Side-chain changes at a nanobody interface

The target is an alphaproteobacterial protein annotated as "RNA signal recognition particle 4.5S RNA", with the sequence: MAFFNVYVAAVPKANKDRFIKHAENVSMAFKDHGATKYVETWGIDVPDGEITSLHKAVQKTDDEDVIVGWVEWPSKDIADAAWPKIMEDPRMAIESAQMPFDGKRMIFGGFEDVVNA

The binder is a 125-residue nanobody that starts as: DVQLVESGGGLVQPGGSLRLSCAASGFTFSSFIMGWFRQAPGKEREFIGAISWSGTKTYYAISERGRFTISRDNSKNTLYLQMNSLRPEDTAVYYCAAFNLTRLSTNFLDLKQYWGQGTLVTVSS

The two are predicted to dock like this:
């Protein structure tokens, strides 16, 4: 059963190019430690919603867009074993220090596939 | 108190070499990832390279193209940057930084970082 780390964040529109470079560097750390896929997506058609929305979930401002990204792992056990190594990876420290968005508003969780079509 | 003190900066001719040092105190040096950054006048601070706490893994910015070597001596609490084949565009203030990254139950990541005051490197004929 595959395991997924999923992230949602609000990223300043002015920082889109910086975000892409940030994500490329972070992806190398994840892939080198056993992730099978790393994906970042930039919101281009995200509804505002009434009760809730992706915008509301991350308290997006008018100057920001929402991103949804995820990391796929062969299993949760492999992900759990990788995380301590990822946290000591210099690329992760550097990218966290130069994060092009407000990390405090980022939301995240771990998921397993229940349907894989 | 935490201190990171860079030294070894100065004036050097193009093609020359310099070795920068960063002396650390006030924290457990061997538990921190260490990095070098630089900032030229009017520009954003630029990443140069970083080294894992044991010294066994290094990462360099692509722009340095193998001219710079990062090393550390945990017994002396010192980080080094060997810079070779220096060019006028390497003129900047060079900063030492220390990072400890942990995962917290209430926040995704907790980054502890310390920065030095910088040392000026001028590459000019």
């Amino acid at each position: 059963m595959a395991f997924f780390n999923v992230y949602v964040a609000a990223v300043p529109k002015a920082n889109k190019d910086r975000f892409i470079k940030h994500a490329e560097n972070v992806s190398m750390a994840f892939k080198d430690h056993g992730a099978t896929k790393y994906v970042e997506t930039w919101g281009i058609d995200v509804p505002d919603g009434e009760i809730t929305s992706l915008h509301k979930a991350v308290q997006k401002t008018d100057d920001e867009d929402v991103i949804v990204g995820w990391v796929e792992w062969p299993s949760k056990d492999i992900a759990d074993a990788a995380w301590p190594k990822i946290m000591e990876d210099p690329r992760m420290a550097i990218e966290s220090a130069q994060m092009p968005f407000d990390g405090k508003r980022m939301i995240f969780g771990g998921f397993e596939d229940v349907v894989n079509a | 108190d935490v201190q990171l003190v860079e030294s070894g900066g100065g004036l050097v001719q193009p093609g020359g070499s310099l070795r920068l040092s960063c002396a650390a105190s006030g924290f457990t040096f061997s538990s921190f990832i260490m990095g070098w950054f630089r900032q030229a006048p009017g520009k954003e601070r630029e990443f140069i390279g970083a080294i894992s706490w044991s010294g066994t893994k290094t990462y360099y910015a692509i722009s340095e193209r193998g001219r710079f070597t990062i090393s550390r001596d945990n017994s002396k609490n010192t980080l080094y940057l060997q810079m070779n084949s220096l060019r006028p565009e390497d003129t900047a203030v060079y900063y030492c930084a220390a990072f400890n990254l942990t995962r917290l139950s209430t926040n995704f990541l907790d980054l502890k970082q310390y920065w030095g005051q910088g040392t000026l490197v001028t590459v000019s004929s």

The site is largely helical and centers on the target stretch from Trp83 to Ala97, where nonpolar residues such as Met87, Pro90, Ala93 and Ile94 lie among the charged Glu88, Asp89 and Arg91. The nanobody meets it with its three binding loops, CDR1 to CDR3, and part of its framework. Numbering is sequential along each chain and follows no antibody scheme.

All structures and binding changes here come from a computational model, not from measurement. Each variant is made from and compared with the baseline, the best design so far.

With methionine in place of binder Ile51, binding is expected to stay level with the starting design. Either side chain at this CDR2 position only grazes target Pro90. Nearby, binder Tyr59 gains contact with target Asp89, while binder Lys57 loses both its salt bridge to that aspartate and its proximity to the like-charged target Arg91. These effects may offset one another, and Ile51 stays.

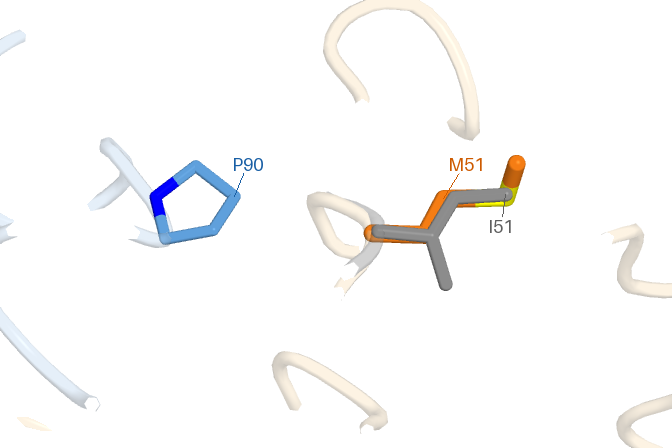
Methionine in place of binder Ile51, with the old side chain gray, the new one orange and target Pro90 blue. Here and below, any dashes link polar atoms that lie close in one sampled model; the text counts only contacts that most of the models share.

Isoleucine in place of binder Leu101 sends predicted binding down. This CDR3 leucine lies against target Met87 and Met92, whereas the variant cannot be placed reliably on the target. The two side chains are isomers, so shape probably matters here as well as hydrophobicity. Leu101 stays.

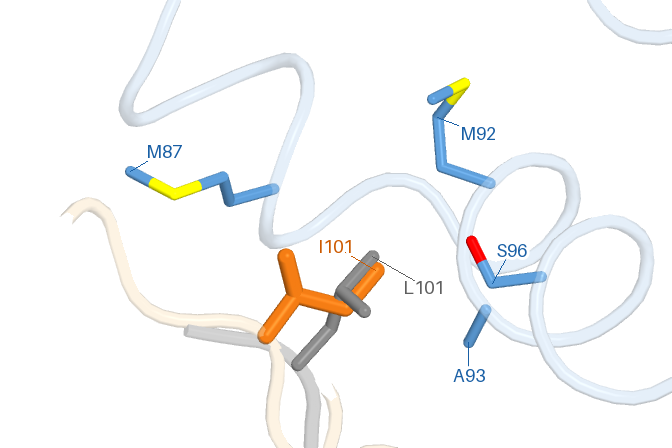
Isoleucine in place of binder Leu101, with target Met87, Met92, Ala93 and Ser96.

The complex with valine in place of binder Phe99 is likely looser than the baseline. The CDR3 ring spans target Ala93, Ile94 and Ala97, and without it the model finds no dependable arrangement. Valine may be too short to cover this nonpolar patch, and the change is dropped.

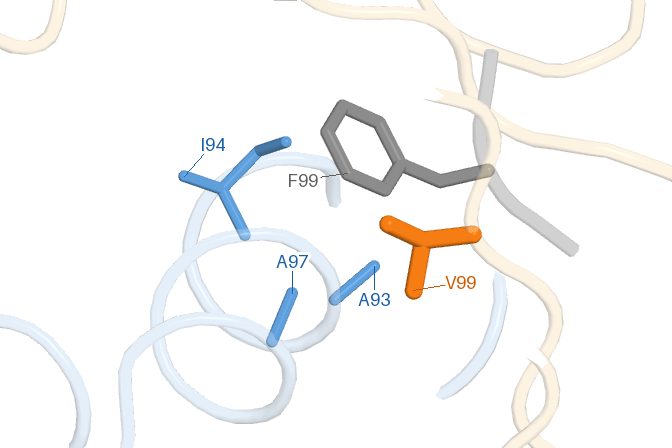
Valine in place of binder Phe99, with target Ala93, Ile94 and Ala97.

The variant with lysine in place of binder Tyr59 is predicted to be a poorer binder. The CDR2 tyrosine rests on target Pro90 and Arg91, but the position of the lysine is uncertain. Giving up a flat ring and bringing a positive charge near an arginine could both be costly. Tyr59 is retained.

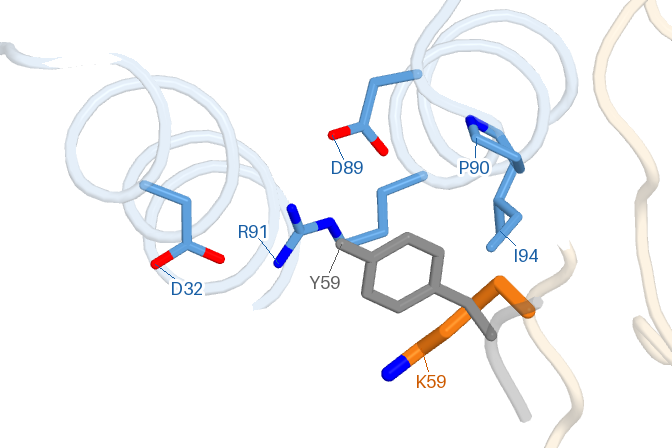
Lysine in place of binder Tyr59, with target Asp89, Pro90, Arg91 and Ile94.

Modeling suggests that tyrosine in place of binder Leu101 loosens binding. No trustworthy complex emerges to show what replaces the leucine's contacts with target Met87 and Met92. A large ring with a polar tip may fit poorly against these methionines, so again shape seems important. The baseline keeps leucine.

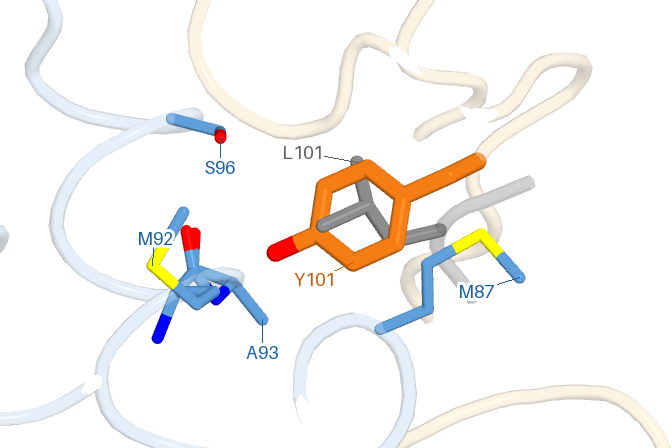
Tyrosine in place of binder Leu101, with target Met87, Met92, Ala93 and Ser96.

With isoleucine in place of binder Phe99, binding is expected to decrease. As with valine, the binder's placement is unresolved. An extra carbon apparently does not make up for the ring's broad contact with target Ala93, Ile94 and Ala97. The starting design remains the baseline.

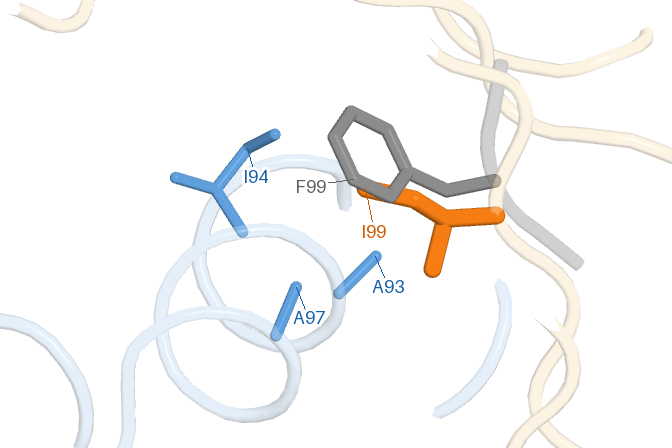
Isoleucine in place of binder Phe99, with target Ala93, Ile94 and Ala97.

Glutamine in place of binder Trp53 sends predicted binding sharply up. The CDR2 tryptophan lies against target Glu88 and hydrogen bonds to it, while glutamine keeps the contact without the bond. Elsewhere, binder Tyr59 now reaches target Ile94, and binder Leu101 reaches target Ala93. A smaller, polar side chain may suit the charged glutamate and let the loops settle more closely, outweighing the lost hydrogen bond. Gln53 enters the baseline.

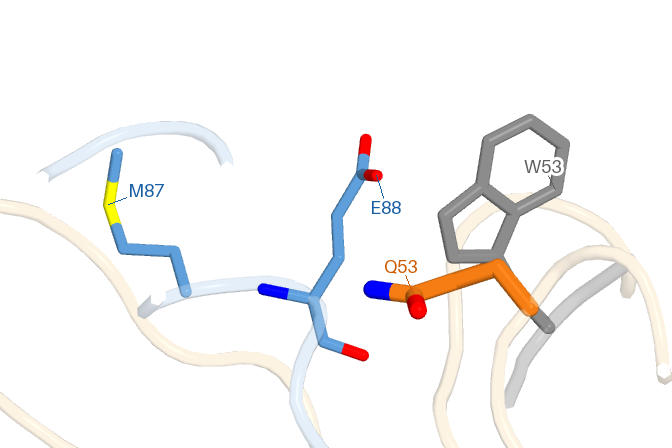
Glutamine in place of binder Trp53, with target Met87 and Glu88.

The complex with leucine in place of binder Phe99 is likely looser than this new baseline. Leucine still meets target Ala93 and Ala97 but misses target Ile94, which binder Tyr59 also releases. A new contact between binder Phe37 and target Gln98 does not compensate. Valine, isoleucine and leucine all fall short, suggesting that this position needs the reach of the ring. Phe99 stays.

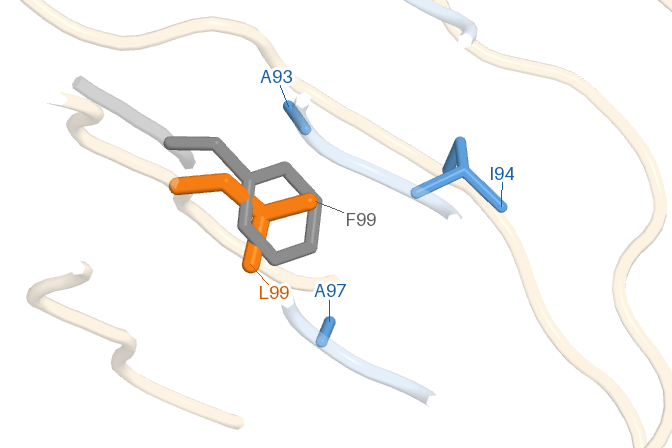
Leucine in place of binder Phe99, with target Ala93, Ile94 and Ala97.

The variant with serine in place of binder Thr106 is predicted to be equivalent to the baseline. Neither residue at this CDR3 position makes a lasting contact with the target, so the missing methyl group presumably matters little. The change is not carried forward.

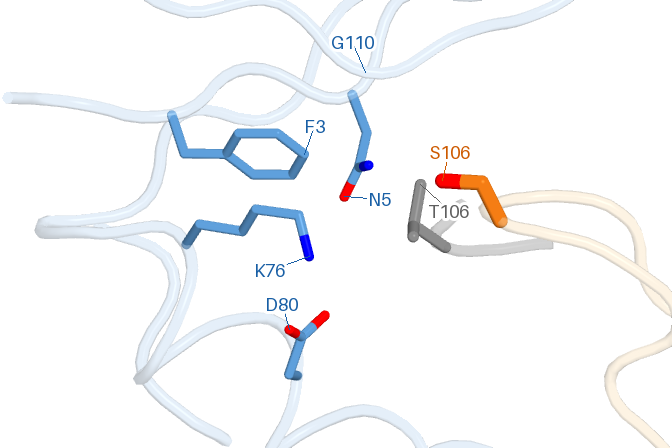
Serine in place of binder Thr106, with target Phe3, Asn5, Lys76 and Asp80.

The modeled complex suggests that asparagine in place of binder Ser52 leaves binding about the same. Both polar side chains sit against target Pro90 from CDR2, and the larger amide finds no additional partner. Ser52 is retained.

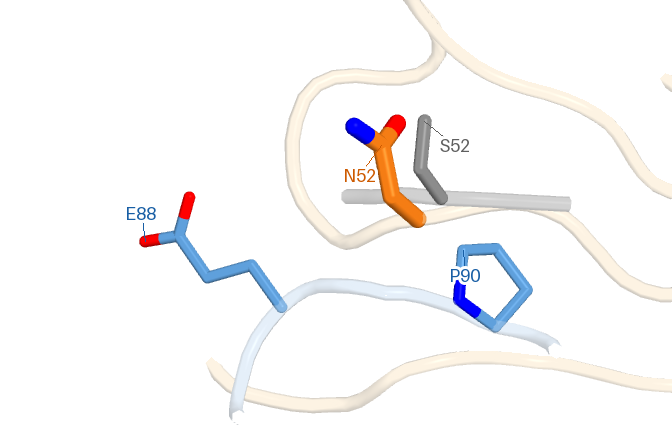
Asparagine in place of binder Ser52, with target Glu88 and Pro90.

With methionine in place of binder Gln53, binding is expected to decrease. Methionine still touches target Glu88, and binder Phe108 picks up target Trp83, but binder Lys57 and Tyr59 both lose target Pro90, and the tyrosine also loses target Ile94. Because methionine and glutamine are similar in size, glutamine's advantage over tryptophan probably involves polarity as well as reduced bulk. Gln53 stays.

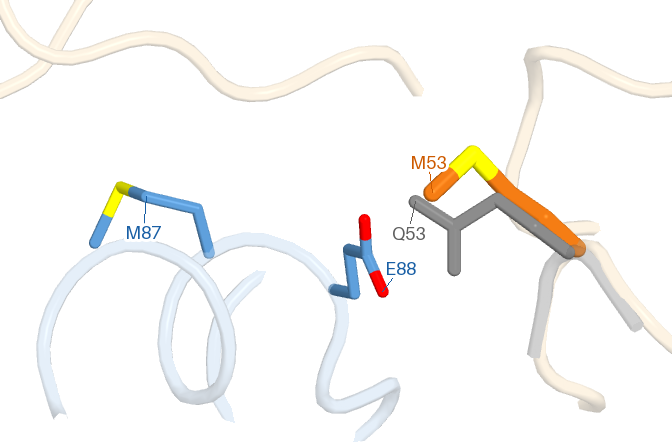
Methionine in place of binder Gln53, with target Met87 and Glu88.

Tryptophan in place of binder Phe108 leaves predicted binding flat. Either ring at this CDR3 position lies against target Met106 and the target's own Phe108, a strand residue. The larger ring adds no partners, and the baseline keeps phenylalanine.

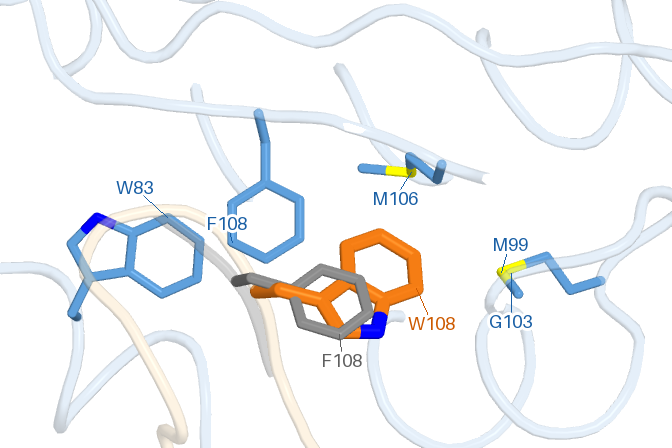
Tryptophan in place of binder Phe108, with target Trp83, Met106 and Phe108.

The complex with leucine in place of binder Arg103 is likely about as tight as the baseline. The CDR3 arginine leans on target Trp83 and Met87, while leucine reaches only the methionine. Neither the positive charge nor this contact with the tryptophan appears essential, but Arg103 remains.

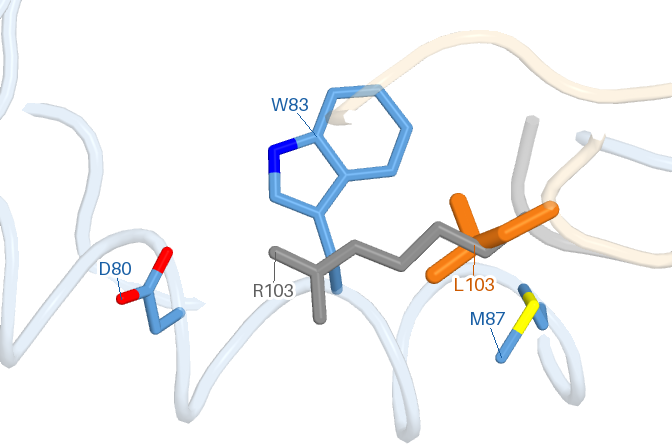
Leucine in place of binder Arg103, with target Asp80, Trp83 and Met87.

The variant with glutamine in place of binder Tyr59 is predicted to be a weaker binder. In the baseline model for this comparison, tyrosine covers target Pro90, Arg91 and Ile94 and hydrogen bonds to target Asn25 and Glu95. Glutamine retains only the contact with the arginine. Together with the lysine result, this suggests that a flexible polar chain cannot stand in for the ring and its hydroxyl. Tyr59 stays.

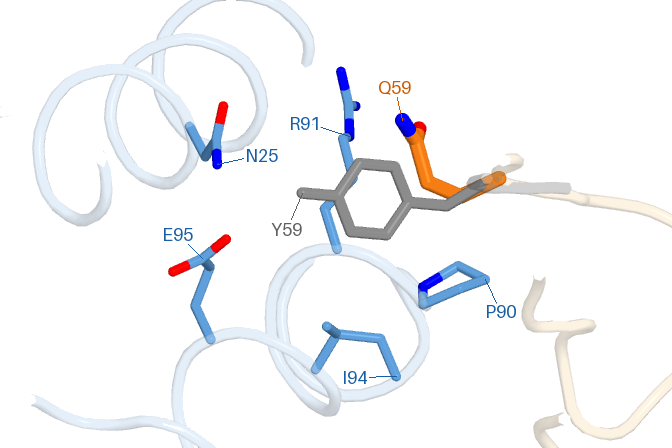
Glutamine in place of binder Tyr59, with target Asn25, Pro90, Arg91, Ile94 and Glu95.

Modeling suggests that tyrosine in place of binder Ile33 greatly loosens binding. This CDR1 isoleucine nestles against target Glu88, Pro90 and Ala93, in the middle of the site. The variant yields no reliable structure, so crowding by the larger ring is only a plausible explanation. The change is dropped.

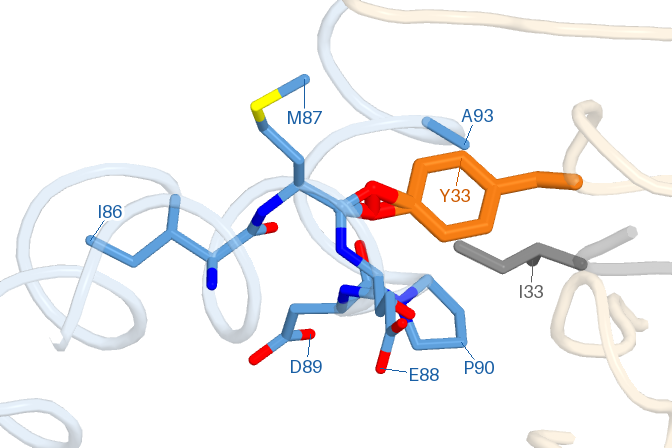
Tyrosine in place of binder Ile33, with target Glu88, Pro90 and Ala93.

With serine in place of binder Leu104, binding is expected to increase. The CDR3 leucine has no persistent target contact, and serine merely brushes target Phe108. Binder Phe108 gains contact with target Trp83, but it also does so in the less favorable Met53 variant, so the contacts do not fully explain the result. A small polar residue may simply suit this part of the loop. Ser104 joins Gln53 in the baseline.

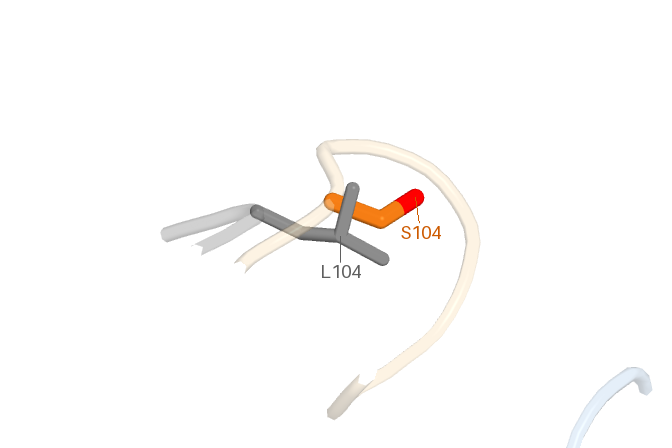
Serine in place of binder Leu104, with no target residue near enough to be drawn.

Methionine in place of binder Phe108 leaves predicted binding flat against the updated baseline. It preserves the ring's contacts with target Trp83, Met106 and Phe108 and adds target Tyr7, to no evident benefit. This patch seems to accept large hydrophobic side chains whether or not they are aromatic. The phenylalanine stays.

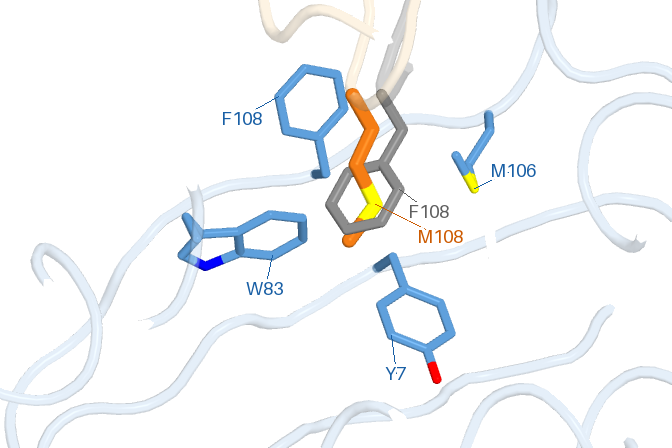
Methionine in place of binder Phe108, with target Tyr7, Trp83, Met106 and Phe108.

The variant with serine in place of binder Lys57 is predicted to match the baseline. By now this CDR2 lysine no longer shows its original salt bridge to target Asp89 and simply touches target Pro90, as serine also does. Its length and charge appear dispensable, but the change is not adopted.

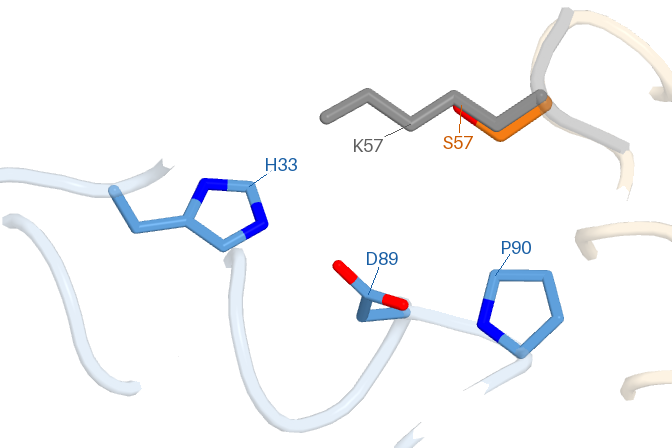
Serine in place of binder Lys57, with target His33, Asp89 and Pro90.

The best design overall carries glutamine in place of Trp53 and serine in place of Leu104. It is predicted to bind far better than the starting nanobody, with moderate confidence in the modeled interface.

Its sequence is: DVQLVESGGGLVQPGGSLRLSCAASGFTFSSFIMGWFRQAPGKEREFIGAISQSGTKTYYAISERGRFTISRDNSKNTLYLQMNSLRPEDTAVYYCAAFNLTRSSTNFLDLKQYWGQGTLVTVSS

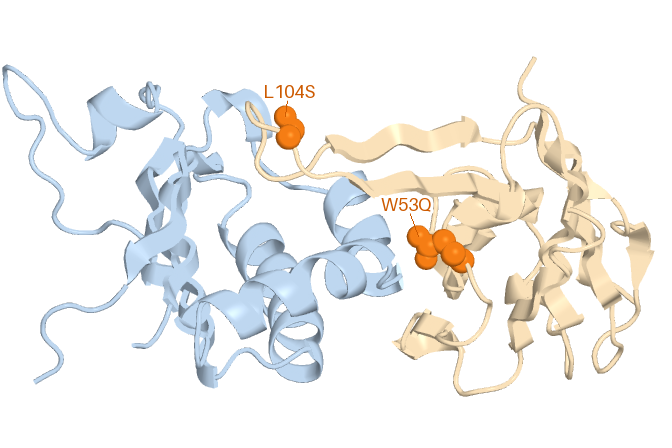
The whole final complex, with the target pale blue, the binder pale orange and binder Gln53 and Ser104 as orange spheres.

Against this target, the predictions favor a binder that covers the nonpolar helical surface with closely fitting side chains. Binder Phe99 supplies a ring across target Ala93, Ile94 and Ala97, and binder Tyr59 another across target Pro90, Arg91 and Ile94. Aliphatic residues fill in beside them, with binder Ile33 at target Glu88, Pro90 and Ala93, and binder Leu101 at target Met87 and Met92. The binder's framework residues Phe37, Phe47 and Ala50 also gather around target Ile94, and its Leu109 and Leu111 extend the contact, although no variant tests them.

Around this core, the predictions favor polar residues at two binder positions, glutamine at 53 beside target Glu88 and serine at 104. Binder position 108 accepts several large hydrophobic side chains, and positions 51, 52, 57, 103 and 106 tolerate the changes tried. The binder changes to avoid, by these predictions, are smaller aliphatic residues at 99, flexible polar ones at 59, isoleucine or tyrosine at 101, tryptophan or methionine at 53, and especially tyrosine at 33.